# Designing a nanobody against a RelE family toxin

Target, a type II toxin-antitoxin system RelE family toxin from Cyanophyceae: MTYTLQIPKTVQKQLQKISEPFHGQIIENLQQLKNDPRFGNAIKLKGSEGYRLRVGNYRILYDINDTEETITLRRIAHRREVYRSP

Starting nanobody, numbered sequentially along the chain: QVQLVESGGSLVQPGGSLRLSCAASGRTLSLVIMGWFRQAPGKEREFVAAINLLEDTTNYADSAKGRFTLSRDNTKNTVYLQMNSLKPDDTAVYYCAASLGFYSGSRAKDYDYWGQGTQVTVSS

Here is the predicted structure of the unmutated complex.
């Protein structure tokens, strides 16, 4: 089962700013999410919608739509910034 | 750290079909875009088609739209270019390319890895 990944332009810009080795690690984890949207240490967020996946010092925030088999990324941010975002 | 190997180039008659393959090896999970370019004698290399490996979206040059289809094998690190209704103007060396970056995929300068090329000749 492979989900379709949707990456809004704002998230694409966030990813472009991330240097190696974390950029490559994030890409690899995104490929794995397509095969299992709840793999690894992905957790359902408490107090808000969606899921969070940890990749080193970065957090990937995303939504899962099982009916459409889609994953929509909301944000990729350094762990220090994830608590400051509106 | 990524190697790309093209195959499938051949001599075909006008109106014929051909399927090119590009096999990627190495650190392939970090790739964001794979694409095809072509270069005819005396011309500059031109974009043909690209696929975003994360979103599974494709982008085609105007010369390829409606005739060429780019696809991938998710269980292998291989992309395919199915070329139909071939014309003499499609004669070129076809190159596979791959990028680690988030680009549209239409510009050769944005690609990090290149294959050696495979010759496609469309002639009577």
């Amino acid at each position: 089962m492979t989900y379709t990944l949707q990456i809004p332009k704002t998230v694409q810009k966030q990813l472009q700013k991330i240097s190696e080795p974390f950029h490559g690690q994030i890409i690899e984890n995104l490929q794995q999410l397509k095969n299992d949207p709840r793999f690894g240490n992905a957790i359902k967020l408490k107090g808000s919608e969606g899921y969070r996946l940890r990749v080193g010092n970065y957090r990937i925030l995303y939504d899962i739509n099982d009916t459409e088999e889609t994953i929509t990324l909301r944000r990729i941010a350094h762990r220090r910034e994830v608590y400051r975002s509106p | 750290q990524v190697q790309l190997v093209e195959s499938g180039g051949s001599l075909v008659q006008p109106g014929g079909s051909l399927r090119l393959s590009c096999a990627a090896s190495g650190r392939t999970l970090s790739l964001v875009i794979m694409g095809w370019f072509r270069q005819a004698p005396g011309k500059e290399r031109e974009f043909v088609a690209a696929i975003n490996l994360l979103e599974d979206t494709t982008n085609y040059a105007d010369s390829a739209k409606g005739r060429f289809t780019l696809s991938r094998d998710n269980t292998k690190n291989t992309v395919y270019l199915q070329m139909n209704s071939l014309k003499p103007d499609d004669t070129a060396v076809y190159y596979c390319a791959a990028s680690l970056g988030f680009y549209s995929g239409s510009r050769a300068k944005d690609y990090d890895y290149w294959g050696q090329g495979t010759q496609v000749t469309v002639s009577s």

All structures here were modeled, so every effect on binding is a prediction rather than a measurement.

## Step 1: Leu54Asn + Leu100Phe

The binder's Leu54, in CDR2, lay against target Leu5, Ile7, Ile27, Leu30 and Gln31, with a backbone hydrogen bond to Lys34. Its Leu100, in CDR3, grazed target His23. The pair was predicted to be severely damaging. No reliable binding pose emerged, plausibly because a polar amide suited that largely hydrophobic patch poorly.

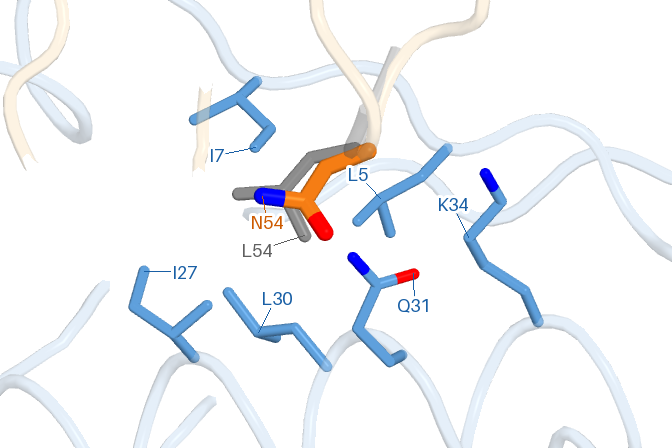
Leu54Asn laid onto the earlier pose by target Leu5, Ile7, Ile27 and Leu30, with the old side chain gray, the new one orange and target residues blue. Dashes in these pictures mark polar contacts in a single prediction; some don't hold up in repeat predictions, and the text doesn't count them.

## Step 2: Ser30Thr + Leu54Phe

Ser30 in CDR1 hydrogen-bonded to target Glu28, while Leu54 occupied the hydrophobic patch. This variant was far inferior by the score. Thr30 rested on target Gly24 and Glu28, and Phe54 kept leucine's partners, but the binder's Glu55 and Asp56 lost hold of target Ile7 and Lys34. The bulky ring may have displaced its CDR2 neighbors.

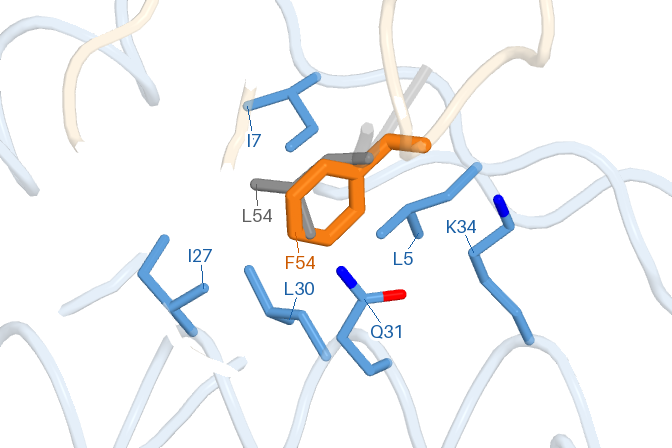
Leu54Phe with target Leu5, Ile7, Ile27 and Leu30.

## Step 3: Glu55His

Glu55 lay against target Ile7 and hydrogen-bonded to its backbone. Histidine was expected to hurt badly. The complex could not be modeled with confidence, suggesting that the ring could not replace the carboxylate's hold on the backbone.

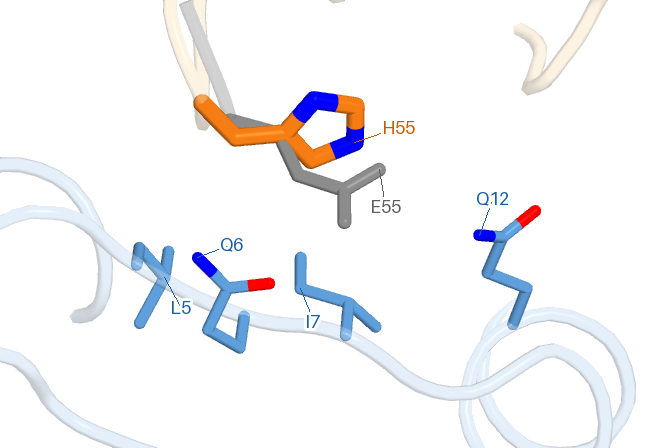
Glu55His near target Leu5, Gln6, Ile7 and Gln12.

## Step 4: Val32Leu + Phe102Asn

Val32 in CDR1 touched target Ile27. Phe102 in CDR3 covered target Ile7, Gln12, Leu15 and Gln16, with a backbone hydrogen bond to the last. Together the mutations were predicted to be damaging. Leu32 still reached Ile27, but Asn102 only brushed Gln16, making lost aromatic packing the likelier cause.

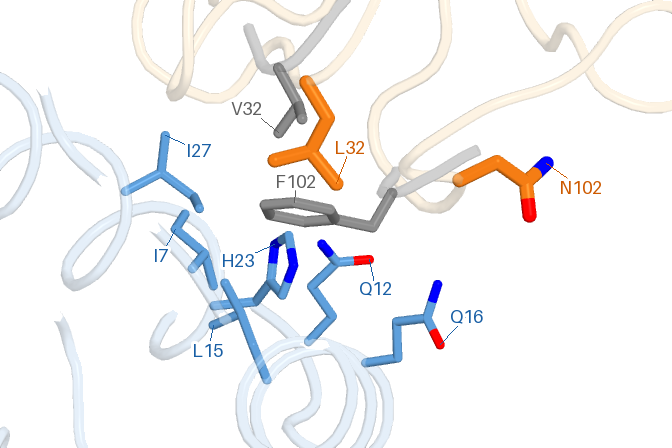
Phe102Asn and Val32Leu with target Ile7, Leu15, Gln16 and Ile27.

## Step 5: Leu29Arg + Leu53Asp

Leu29 in CDR1 leaned on target Glu28, and the backbone of Leu53 in CDR2 bonded to target Lys34. The score placed this variant as inferior to the incumbent, still the starting design. Arg29 met target Gly24 and formed a salt bridge with Glu28, while Asp53 added a hydrogen bond to Gln31. The binder's Phe102 lost its packing against Gln16, but the contacts offered no clear explanation.

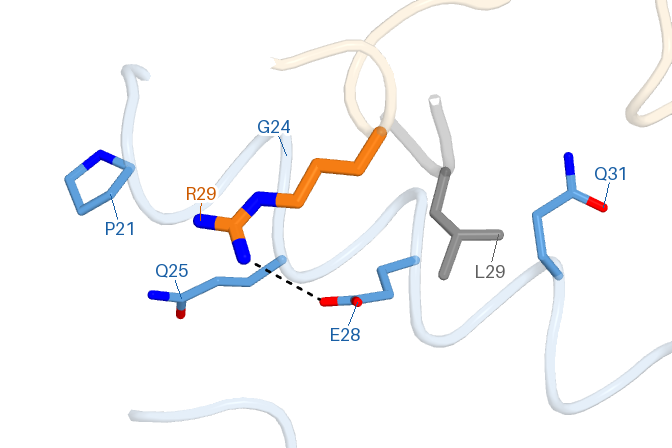
Leu29Arg near target Gly24, Gln25 and Glu28.

## Step 6: Ser30Lys + Leu100Arg

Ser30 had its hydrogen bond to target Glu28, and Leu100 only skimmed target His23. These mutations were predicted to be advantageous, and the variant became the incumbent. Lys30 lay along target Gly24 and Glu28, Arg100 formed a salt bridge with Glu20, and the binder's Leu31 gained a backbone hydrogen bond to Gln31. Added positive charge plausibly suited this acidic face, though the pair's contributions were not separated.

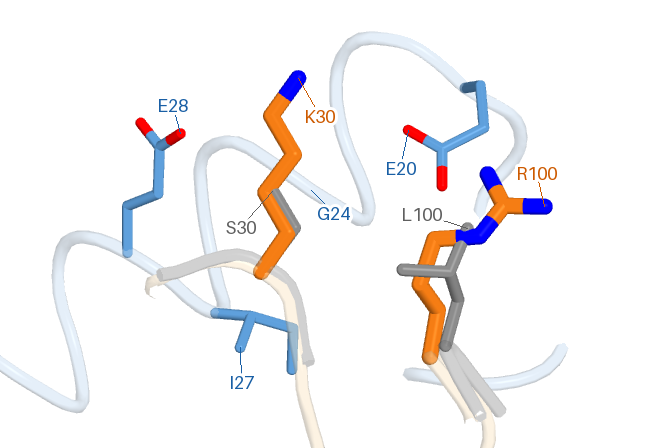
Ser30Lys and Leu100Arg with target Glu20, Gly24 and Glu28.

## Step 7: Leu53Phe + Leu54Ile

Both leucines bonded to target Lys34 through the backbone, and in the incumbent Leu54 contacted Leu5, Ile7, Leu30 and Gln31. The combination was expected to hurt greatly. The backbone bonds survived, but Ile54 missed Ile7 and Leu30, and the binder's Leu29 left Glu28 and Gln31. Altered side-chain shape at either position may have disturbed the fit.

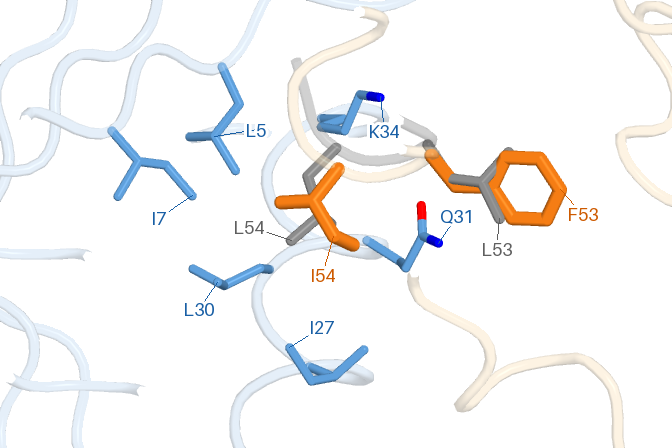
Leu54Ile and Leu53Phe with target Leu5, Ile7, Leu30 and Lys34.

## Step 8: Arg100Tyr

Arg100 was paired with target Glu20. Tyrosine proved far inferior by the score. It merely grazed target His23, and the binder's Leu29 and Leu31 lost contact with Gln31. Made alone, this mutation supported the inference that the salt bridge mattered.

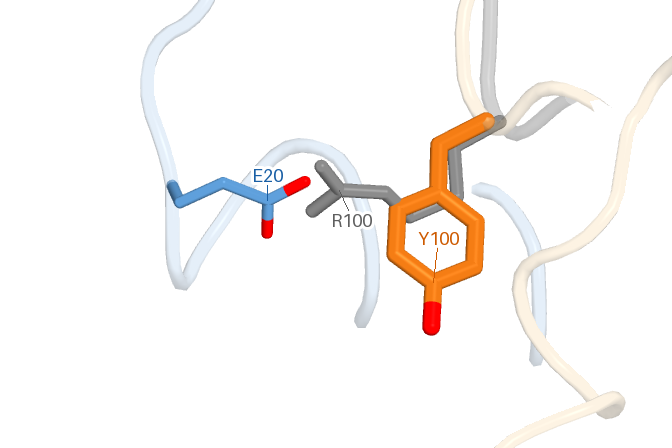
Arg100Tyr beside target Glu20.

## Step 9: Leu31Phe + Val32Leu

The backbone of Leu31 bonded to target Gln31, and Val32 sat on target Ile27. Heavy damage was predicted. Leu32 kept Ile27, but Phe31 made no lasting contact and the binder's Leu29 came away from the target. The larger side chains may have shifted CDR1, and a new salt bridge from its Lys30 to target Glu28 did not compensate.

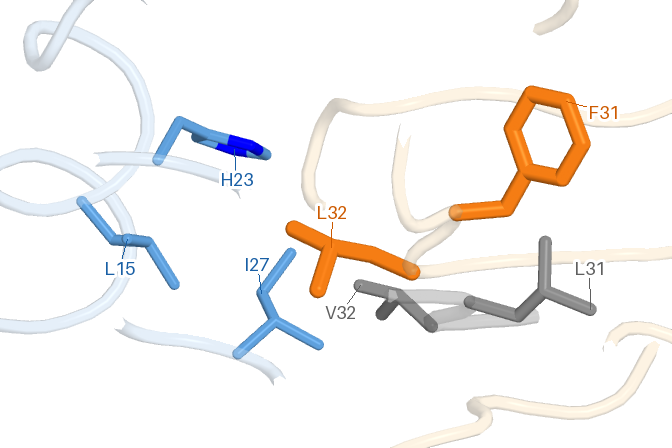
Val32Leu and Leu31Phe with target Leu15, His23 and Ile27.

## Step 10: Lys30Pro + Leu54Val

Lys30 rested on target Gly24 and Glu28, and Leu54 filled the patch around Leu5 and Ile7. The pair was predicted to be tolerated, with no real gain, so the incumbent stayed. Pro30 added contact with target Ile27, while Val54 kept its backbone bond but packed only against Ile27. New contacts from the binder's Leu29 and Arg100 to Glu20, and from Glu55 to Gln12, may have offset the losses.

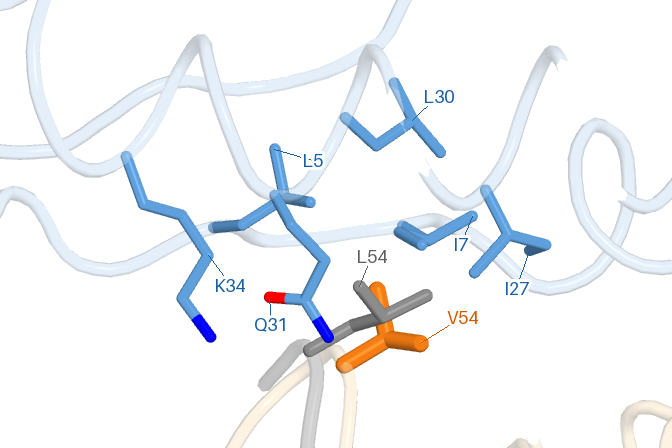
Leu54Val with target Leu5, Ile7, Ile27 and Leu30.

## Step 11: Arg27Tyr + Asp56Asn

Arg27 in CDR1 and Asp56 in CDR2 formed salt bridges with target Glu28 and Lys34, respectively. Replacing them was expected to hurt. Tyr27 found no stable partner and Asn56 hardly reached Lys34, so lost charge pairing at either site or both was the likely cost.

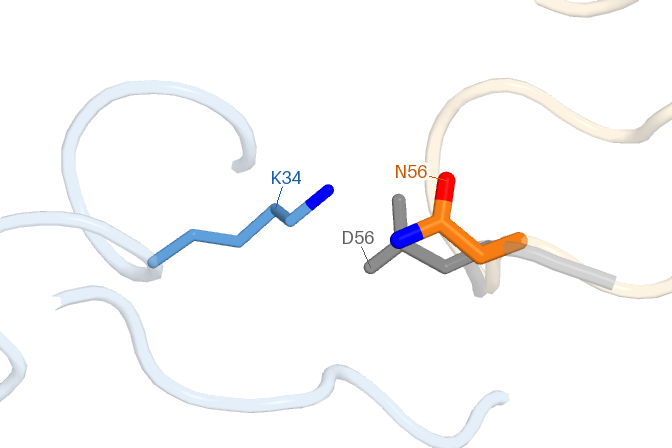
Asp56Asn beside target Lys34.

## Step 12: Lys30Ser + Thr58Lys

Lys30 lay on target Gly24 and Glu28, whereas Thr58 in CDR2 had no consistent target contact. By the score the variant was about level with the incumbent, which was retained. Ser30 touched the target only lightly and Lys58 stayed clear of it. This hinted that Arg100 had supplied more of the gain in step 6 than Lys30.

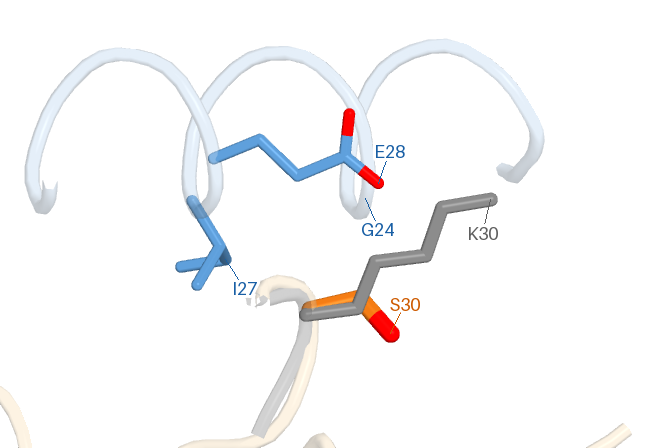
Lys30Ser with target Gly24, Ile27 and Glu28.

## Step 13: Leu54Met

Leu54 nestled among target Leu5, Ile7, Leu30 and Gln31. Methionine was predicted to be damaging. It kept the same partners, so the contacts did not explain the result, though a more flexible side chain may cost more to fix in place.

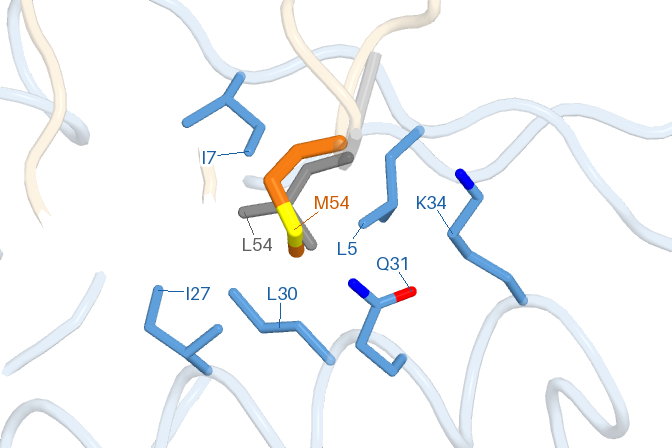
Leu54Met with target Leu5, Ile7, Leu30 and Gln31.

## Step 14: Gly101Tyr

Gly101 in CDR3 made no persistent contact with the target. Tyrosine was expected to help, and this variant took over as the incumbent. Tyr101 lay against target Gln16 and His23 and hydrogen-bonded to Glu20. A ring bearing a hydroxyl apparently suited this unused, fairly polar surface.

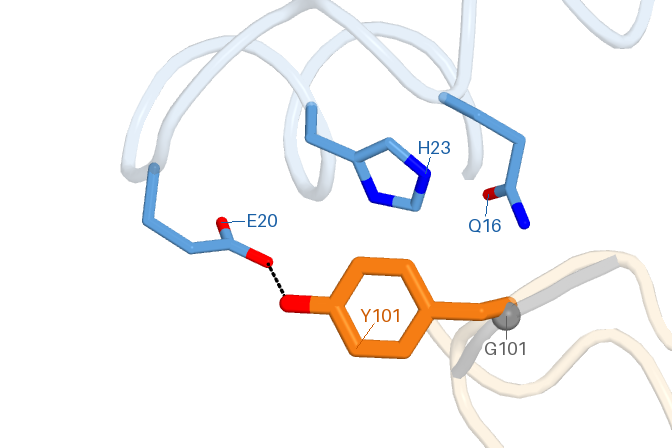
Gly101Tyr with target Gln16, Glu20 and His23.

## Step 15: Leu29Trp + Arg100His

Leu29 touched target Glu28, and Arg100 held its salt bridge with target Glu20. The result was inferior by the score. Trp29 stayed on Glu28, but His100 made only faint contact with Glu20 and His23, and the binder's Tyr101 lost its hydrogen bond. Although its Lys30 now paired with Glu20, the shorter, mostly neutral histidine was probably a poor substitute for arginine.

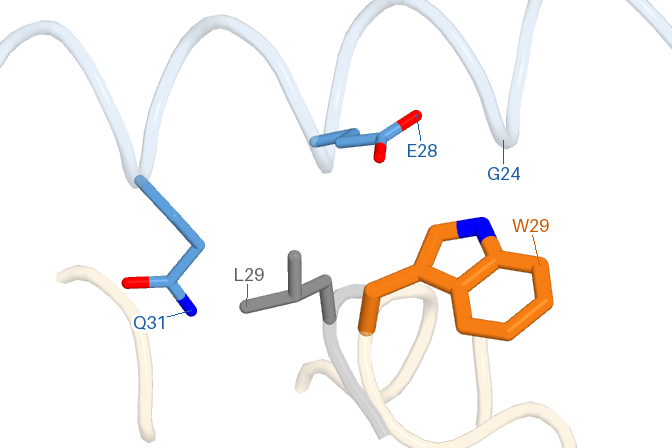
Leu29Trp with target Gly24, Glu28 and Gln31.

## Step 16: Leu53Val + Leu54Asp

Both leucines made backbone bonds to target Lys34, with Leu54 also seated in the hydrophobic patch. The prediction was severe damage. No dependable pose was found, most plausibly because burying a carboxylate among nonpolar residues is costly.

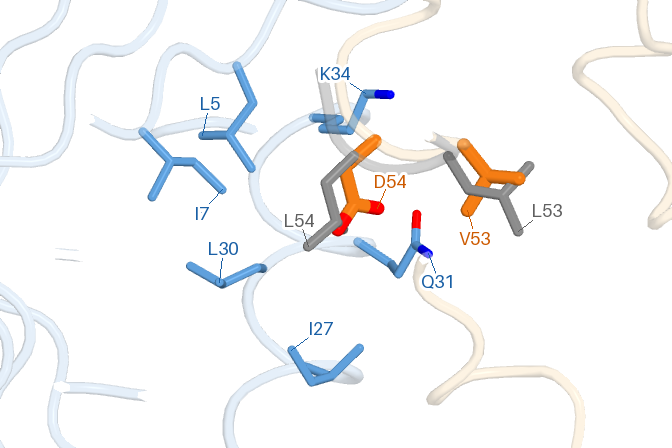
Leu54Asp and Leu53Val laid onto the earlier pose by target Leu5, Ile7, Leu30 and Lys34.

## Step 17: Leu54Glu + Glu55Gln

Next to Leu54 in its patch, Glu55 lay on target Ile7 and hydrogen-bonded to that residue's backbone and to Gln12. These mutations were expected to hurt badly. Again the binder could not be placed reliably. Charge in the patch was a likely cause, and neutralizing Glu55 may have added to it.

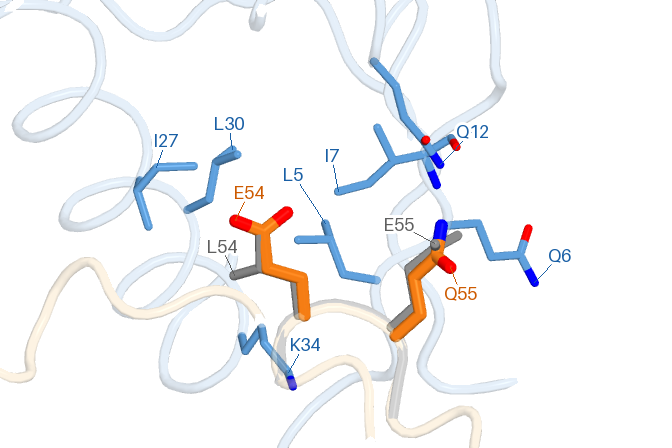
Leu54Glu and Glu55Gln laid onto the earlier pose by target Leu5, Ile7, Gln12 and Leu30.

## Step 18: Lys30Ile + Tyr103Gly

Lys30 contacted target Gly24 and Glu28, while Tyr103 in CDR3 just brushed target Gln16. The variant was superior by the score and became the incumbent. Ile30 kept lysine's partners, and Gly103 had none. The binder's Leu54 gained a backbone-to-backbone hydrogen bond with target Leu5, and Asp56 bonded to Thr4, while Leu53 lost its bond to Lys34 and CDR3 loosened from Gln16. Closer seating of CDR2 may explain the gain, but neither mutation could be credited alone.

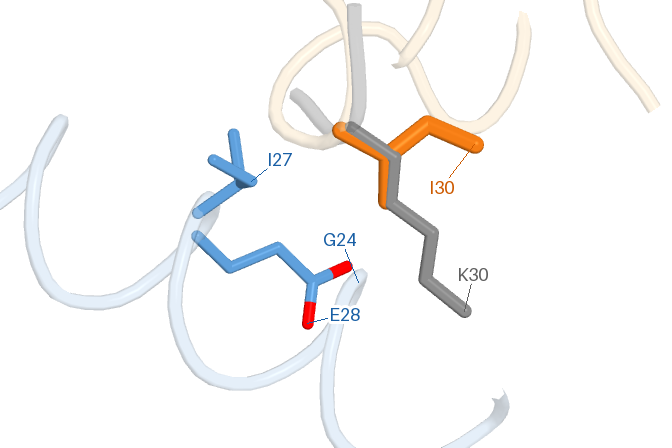
Lys30Ile with target Gly24, Ile27 and Glu28.

## Step 19: Arg27Tyr + Phe102Ala

Arg27 paired with target Glu28, and Phe102 covered target Ile7, Gln12 and Leu15. This pair was predicted to be highly damaging. Tyr27 lacked a lasting contact, and Ala102 made only a backbone hydrogen bond to Gln16. Losing the salt bridge and the aromatic packing together was the probable reason.

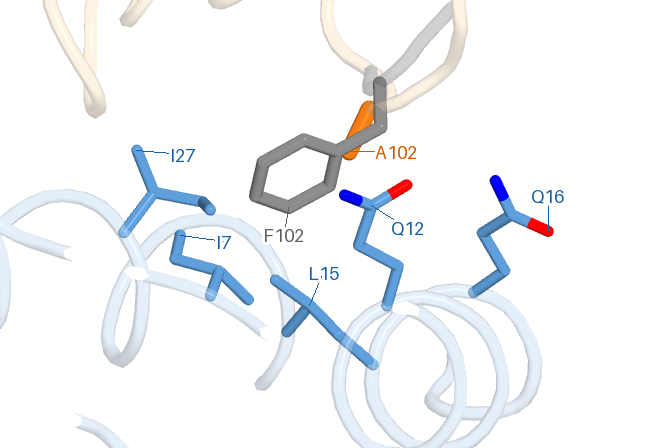
Phe102Ala with target Ile7, Gln12, Leu15 and Gln16.

## The final design

The best design came from step 18 and carried Ser30Ile + Leu100Arg + Gly101Tyr + Tyr103Gly relative to the start. It was far superior to the starting nanobody by the score, and its interface was modeled with confidence.

Final sequence: QVQLVESGGSLVQPGGSLRLSCAASGRTLILVIMGWFRQAPGKEREFVAAINLLEDTTNYADSAKGRFTLSRDNTKNTVYLQMNSLKPDDTAVYYCAASRYFGSGSRAKDYDYWGQGTQVTVSS

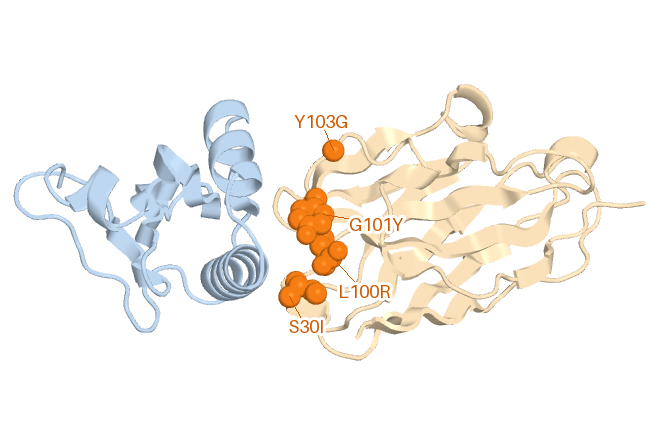
The whole final complex, with the target pale blue, the binder pale orange and side chains that differ from the start as orange spheres.

## What this target wants from a binder

The predictions favored a hydrophobic center, with the binder's Leu54 against target Leu5, Ile7, Leu30 and Gln31, Phe102 over Ile7, Gln12 and Leu15, and Val32 on Ile27. Leucine was the preferred choice at binder position 54, where only valine was tolerated as a replacement, and then alongside Pro30.

Around that center they favored complementary polar groups: binder Arg27 with target Glu28, Arg100 and Tyr101 with Glu20, Asp56 with Lys34 and Thr4, and Glu55 with the backbone of Ile7. Binder position 30 accepted varied side chains, with isoleucine in the best design, and position 103 needed no target contact.

The changes to avoid, by these predictions, were polar, charged or aromatic residues at binder position 54, small residues at 102, histidine at 55, extra bulk at 31 and 32, and loss of the salt bridges. Much of this evidence came from paired mutations, so it was firmest for Leu54, Glu55, Arg100 and Tyr101, each of which was tested by a single change.